User: The target is a response regulator transcription factor from Dyadobacter, possibly just one domain of it, and the binder is an antibody Fv.

Target: MLDNYKTSKKRDLLTPRQNEIARYLIQGLCTSFIAEKTGLHISTISTFKSAIFQKLGIDNVLKLKQILEADEN

Starting design: VH: QVQLVQSGAEVKKPGSSVKVSCKASGDSLYDYLVSWVRQAPGQGLEWMGGIAQMVDFTNYAPKFQDTVTITADKSTNTVYMEMRSLRSEDTAVYYCASGDLKSDSIGGFDPWGQGTLVTVSS VL: QSALTQPASVSGSPGQSITISCTGTSSNIGDSEYVSWYQQHPGKAPKLMIFDVSKRPSGVSNRFSGSKSGNTASLTISGLQVEDEADYYCSSANESLTKVVFGGGTKLTVL

Predicted structure:
Amino acid sequence: MLDNYKTSKKRDLLTPRQNEIARYLIQGLCTSFIAEKTGLHISTISTFKSAIFQKLGIDNVLKLKQILEADEN
Amino acid sequence: QVQLVQSGAEVKKPGSSVKVSCKASGDSLYDYLVSWVRQAPGQGLEWMGGIAQMVDFTNYAPKFQDTVTITADKSTNTVYMEMRSLRSEDTAVYYCASGDLKSDSIGGFDPWGQGTLVTVSS
Amino acid sequence: QSALTQPASVSGSPGQSITISCTGTSSNIGDSEYVSWYQQHPGKAPKLMIFDVSKRPSGVSNRFSGSKSGNTASLTISGLQVEDEADYYCSSANESLTKVVFGGGTKLTVL
């Protein structure tokens, strides 16, 4: 796993749509509000969350926030 | 409404691979969760895995994780299921089934393709 | 073995009501909002009859109803008709719809 620091930022693994959802998640917006804002079903937001977490190898929003804020720098 | 049409029946030998297609009309599969479900003769339904193109997500039941690959081609509005290392017990009807990622009914599969019989025999 | 347990068969007479059970765990039925029921006639693809525990898709008769209590979901068919003779499958999905399990199926016979 030493090669992570030699590749693109971790958020570059995410699609533009996944990045948008990830940004809502780290703002603390609840799944139902994100669904309303995006016009997607609430379960679809849950699917996005699972997909993002799987891609990044994480299991909670705090870890997601740490990754996305580190990538900003 | 989306309608799903699958490729025709196949006869395969043990150890080979099969790739079944599921082509949609009436709507784009990009907006759908597409799952593959199989049914051996005289048996029940078994979920194999699914793909959600909009989400960029593919997932498999543990039993199929090493032998099944689900892919999509947005330009042809087609989802594929490829199963490798076929065994005689993989003889089954293979269905694609969908749920609209924007719909209240996403939790249920509607519609289903007509099914594709794959027969694996020497 | 199926993750969801259904009786192998049930029977009823025309005009009667019957109920098909689907028993799982708290994780796949009790806490799940995504319980569905499918009807399958011989040689045909399954047809969605109930989704989200109790909702009917457009075009499905109101004779079909779904409910859940504890870890058991139920499909009730009232006013039983000969055409209802088929196999019935329950399913559940997790919250993110990334895992789906089916029951073993129930053969409904209309006598």

How does this design sit on the target?

Reply: All the structures and outcomes here are computed predictions, and none is measured. Numbering runs sequentially along each chain.

In heavy CDR-H2, Met54 lies against target Leu40 and Phe48. Heavy Val55 touches target Thr47 and Phe48 and makes a backbone hydrogen bond to Gln18. Heavy Asp56 meets target Thr15 and forms a salt bridge with Lys55, while heavy Phe57 rests on target Ala51.

In heavy CDR-H3, the Leu101 backbone hydrogen-bonds to target His41 and Thr44, and heavy Lys102 and Ile106 contact target Leu40 and His41, respectively. In light CDR-L3, Ser96 meets target Ser46 and Thr47, and light Leu97 leans on target Ser43.

User: What happens on changing heavy valine 55 to isoleucine?

Reply: The model finds it about as likely to bind, so the start remains the running best. Isoleucine keeps the backbone bond to target Gln18 and the packing against Thr47 and Phe48, and its extra carbon finds no new partner.

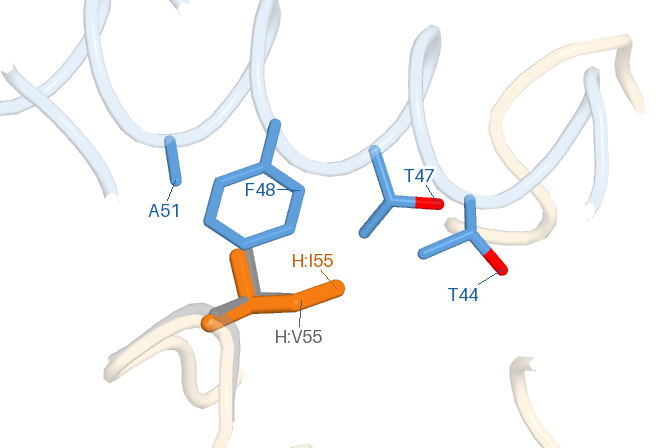
Heavy valine 55 to isoleucine, with the old side chain gray, the new one orange, and target Thr44, Thr47, Phe48 and Ala51 blue. In every panel, a dashed line is a polar contact in that particular model; the text counts only contacts that most of the models share.

User: And light tyrosine 34 to glycine?

Reply: Binding is less likely, by the model. This CDR-L1 tyrosine only grazes target His41, Ile42 and Ser43, yet with glycine the complex cannot be placed reliably. The ring may support nearby loops, or glycine may loosen its own.

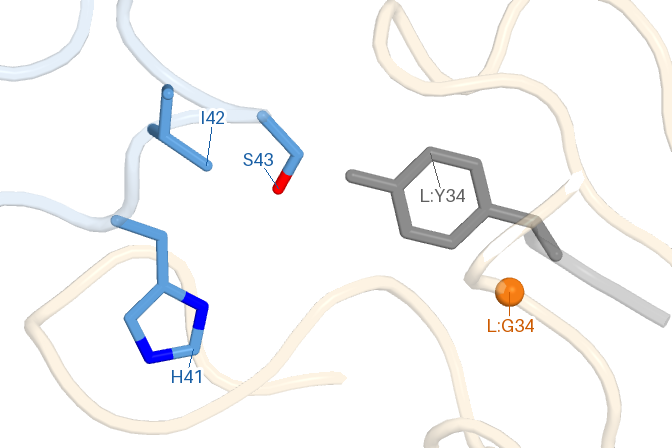
Light tyrosine 34 to glycine, beside target His41, Ile42 and Ser43.

User: What about light serine 96 to leucine?

Reply: That design is predicted less likely to bind. Serine sits against target Ser46 and bonds through its backbone to Thr47, whereas leucine yields no dependable arrangement. A bulky, greasy group may fit poorly among these hydroxyls.

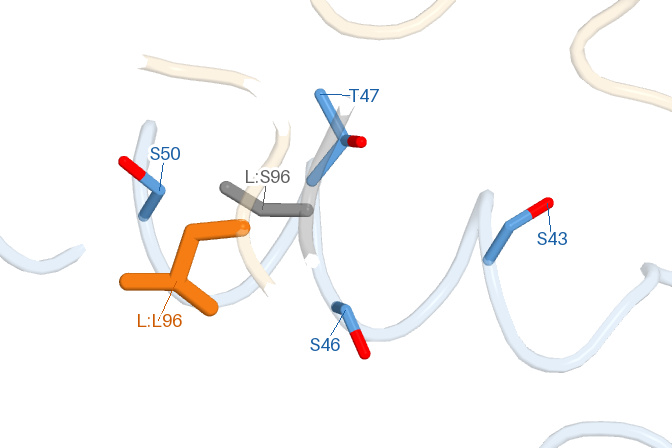
Light serine 96 to leucine, with target Ser43, Ser46, Thr47 and Ser50.

User: How does heavy valine 55 to leucine fare?

Reply: It lowers the modelled likelihood of binding. No trustworthy structure shows what becomes of valine's contacts with target Gln18, Thr47 and Phe48. Since the equally large isoleucine is tolerated, shape is the likelier problem: leucine branches farther from the backbone.

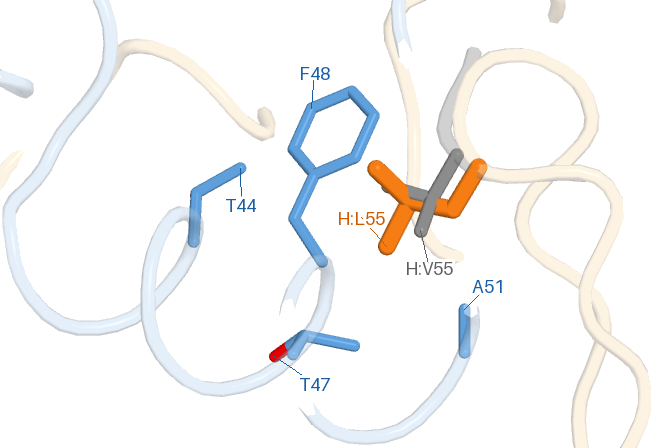
Heavy valine 55 to leucine, near target Thr44, Thr47, Phe48 and Ala51.

User: And heavy phenylalanine 57 to histidine?

Reply: The predicted chance of binding hardly moves, and the start is still the running best. Either ring rests on target Ala51, which suggests that this contact has no special need for phenylalanine.

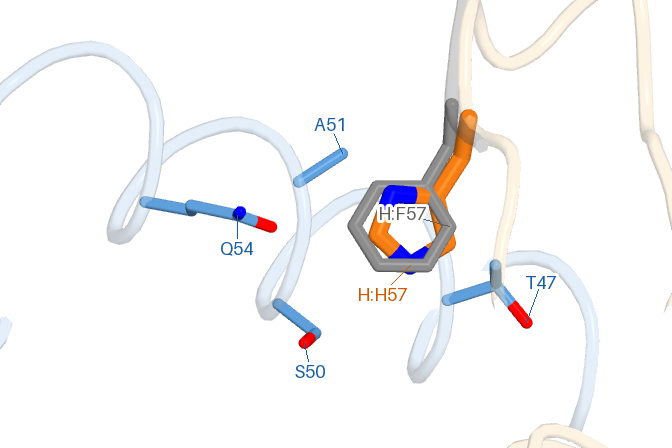
Heavy phenylalanine 57 to histidine, with target Thr47, Ser50, Ala51 and Gln54.

User: What does heavy valine 55 to alanine do?

Reply: It makes the design more likely to bind, by the model, and gives a new running best. Alanine retains the backbone bond to target Gln18 and the contact with Phe48, but gives up Thr47. A lone methyl may let the loop settle more comfortably in a tight spot.

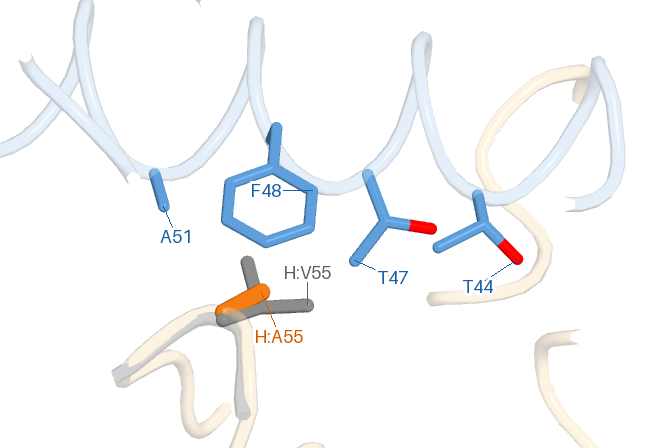
Heavy valine 55 to alanine, facing target Thr44, Thr47, Phe48 and Ala51.

User: What about heavy leucine 101 to isoleucine?

Reply: The model rates this less likely to bind, so leucine stays. Leucine lies against target Thr44, and its backbone bonds to both Thr44 and the His41 backbone. With isoleucine the docking is uncertain. Branching next to the main chain may disturb the geometry those bonds need.

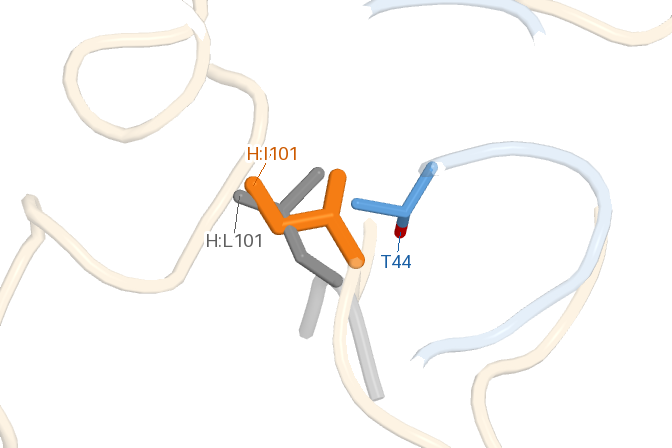
Heavy leucine 101 to isoleucine, next to target Thr44.

User: And light leucine 97 to alanine?

Reply: Predicted binding is about as likely as before, and the edit is not kept. Alanine loses the contact with target Ser43 and finds no lasting replacement. The backbone bond between heavy Leu101 and target His41 also goes. The contacts do not explain why these losses cost so little.

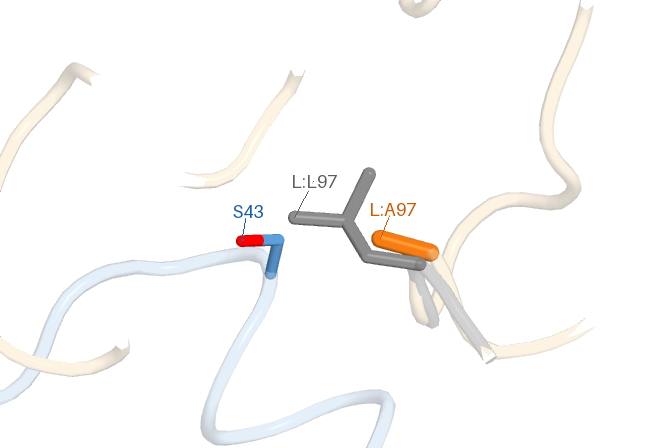
Light leucine 97 to alanine, beside target Ser43.

User: How about heavy isoleucine 106 to tryptophan?

Reply: This step leaves the modelled chance of binding much the same, so the running best stands. Isoleucine lies against target His41, while tryptophan only skims Ser43. That His41 packing appears dispensable.

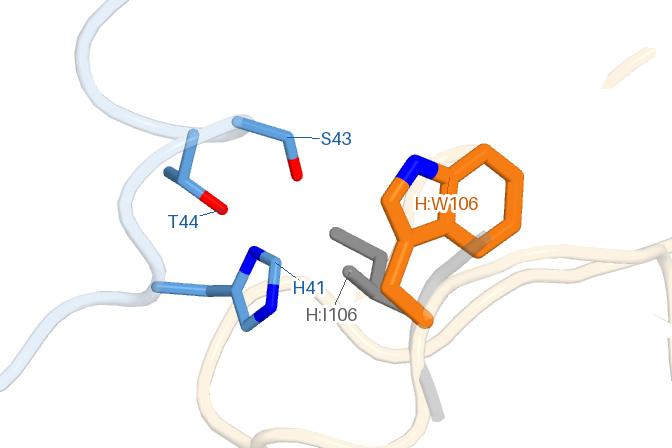
Heavy isoleucine 106 to tryptophan, with target His41, Ser43 and Thr44.

User: What comes of light leucine 97 to phenylalanine?

Reply: By the model, binding becomes more likely, and the edit joins heavy Ala55 in the running best. The ring touches target Ser43 more lightly than leucine does, but light Glu95 now meets that serine, and heavy Phe57 gains target Thr47. The benefit may come from a shift in how the loops sit.

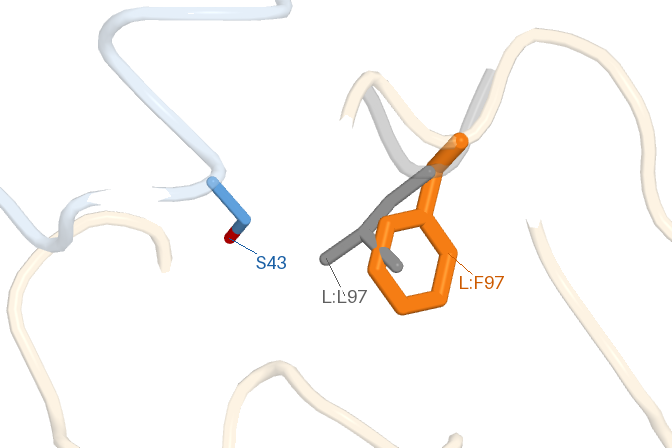
Light leucine 97 to phenylalanine, near target Ser43.

User: And heavy phenylalanine 57 to serine?

Reply: The resulting design is predicted more likely to bind and becomes the running best. By this step the ring spans target Thr47, Ser50, Ala51 and Gln54, whereas serine merely brushes Thr47 and Ala51. Heavy Ala55 picks up target Thr47, and light Glu95 loses target Ser43. Given that histidine makes little difference, removing the ring altogether may be what helps CDR-H2 settle.

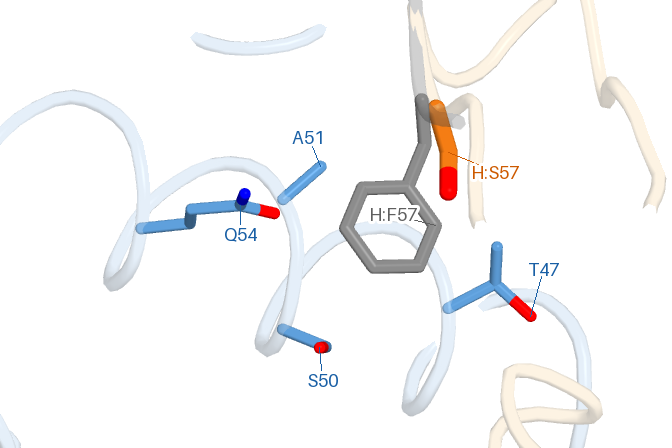
Heavy phenylalanine 57 to serine, alongside target Thr47, Ser50, Ala51 and Gln54.

User: What about heavy aspartate 100 to asparagine?

Reply: The model sees binding as neither more nor less likely, so aspartate stays. Neither residue holds a consistent target contact from this CDR-H3 position, and the charge seems to matter little.

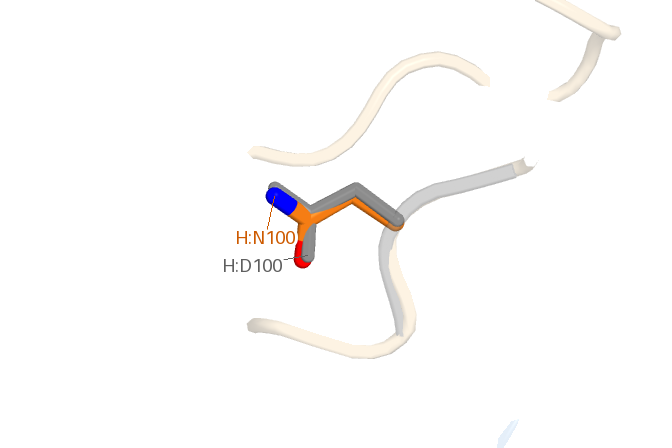
Heavy aspartate 100 to asparagine, with no target residue near enough to draw.

User: How does heavy serine 105 to glycine turn out?

Reply: It raises the predicted likelihood of binding and is carried forward. Both residues only graze target His41, so the contacts offer no explanation. Glycine may allow CDR-H3 a backbone turn that is harder for serine.

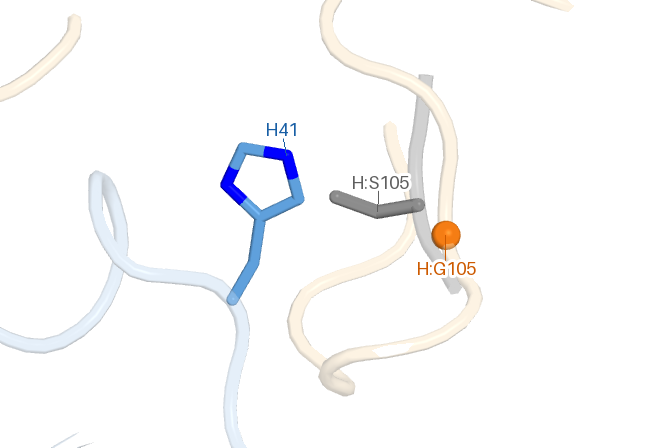
Heavy serine 105 to glycine, beside target His41.

User: And heavy alanine 55 to serine?

Reply: That makes binding far less likely, by the model, and alanine stays. The local contacts with target Gln18, Thr47 and Phe48 survive, but CDR-H3 suffers. Heavy Leu101 loses its backbone bond to target His41, and heavy Ser103 loses the backbone bond and packing it has with target Gly39 in the running best. A hydroxyl may be poorly accommodated beside target Phe48, shifting the antibody enough to disturb another loop.

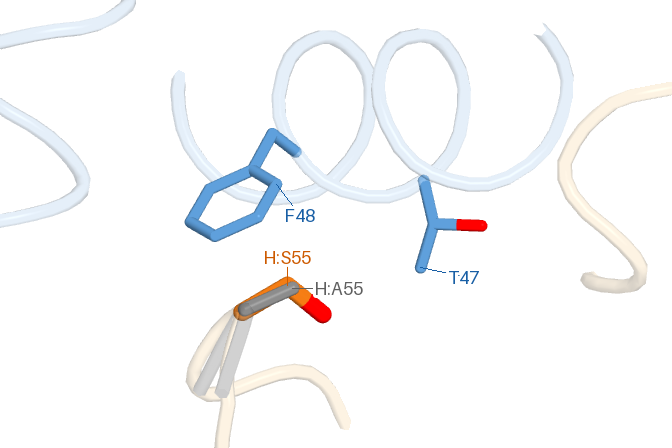
Heavy alanine 55 to serine, with target Thr47 and Phe48.

User: What does light tyrosine 34 to serine do?

Reply: The model judges the design much less likely to bind, so the edit is dropped. In the running best, tyrosine rests against target Ser43, while serine makes no stable contact. Together with the glycine result, this suggests that the large side chain itself matters.

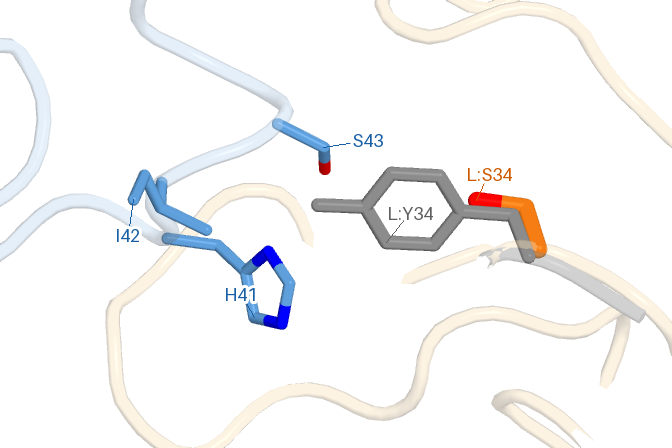
Light tyrosine 34 to serine, near target His41, Ile42 and Ser43.

User: Which design is best overall, and what does this target want?

Reply: The best carries heavy valine 55 to alanine, heavy phenylalanine 57 to serine, heavy serine 105 to glycine and light leucine 97 to phenylalanine. By the model, it is far more likely to bind than the start, and its interface is confidently predicted.

Final design: VH: QVQLVQSGAEVKKPGSSVKVSCKASGDSLYDYLVSWVRQAPGQGLEWMGGIAQMADSTNYAPKFQDTVTITADKSTNTVYMEMRSLRSEDTAVYYCASGDLKSDGIGGFDPWGQGTLVTVSS VL: QSALTQPASVSGSPGQSITISCTGTSSNIGDSEYVSWYQQHPGKAPKLMIFDVSKRPSGVSNRFSGSKSGNTASLTISGLQVEDEADYYCSSANESFTKVVFGGGTKLTVL

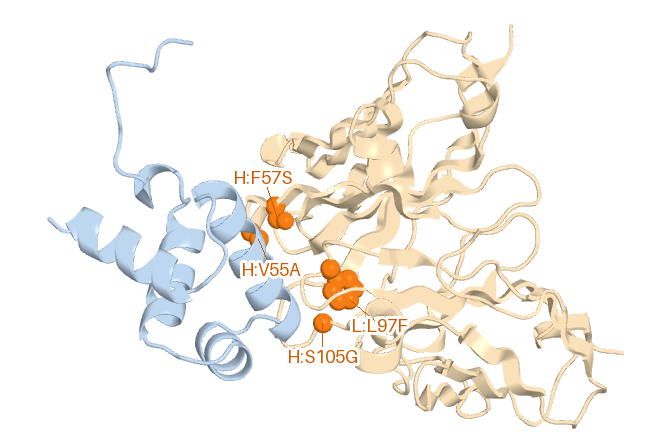
The whole final complex, with the target pale blue, the binder pale orange and the side chains that differ from the start as orange spheres.

In the predictions, CDR-H2 covers target Leu40, Thr47 and Phe48 with nonpolar heavy Met54 and Ala55, bonds to target Gln18 through its backbone, and pairs heavy Asp56 with target Lys55. Heavy Leu101 and Ser103 supply backbone bonds to target Gly39, His41 and Thr44. Light Tyr34 and Phe97 rest on target Ser43, while light Glu95 and Ser96 hydrogen-bond to target Ser46 and Thr47, respectively. No step tests heavy Met54, Asp56 or Ser103, or light Glu95.

The predictions favor a small nonpolar side chain at heavy 55, serine over a ring at heavy 57, leucine at heavy 101 and glycine at heavy 105, along with aromatic rings at light 34 and 97 and a compact serine at light 96. They argue against leucine or serine at heavy 55, isoleucine at heavy 101, leucine at light 96, and trading light Tyr34 for a small residue.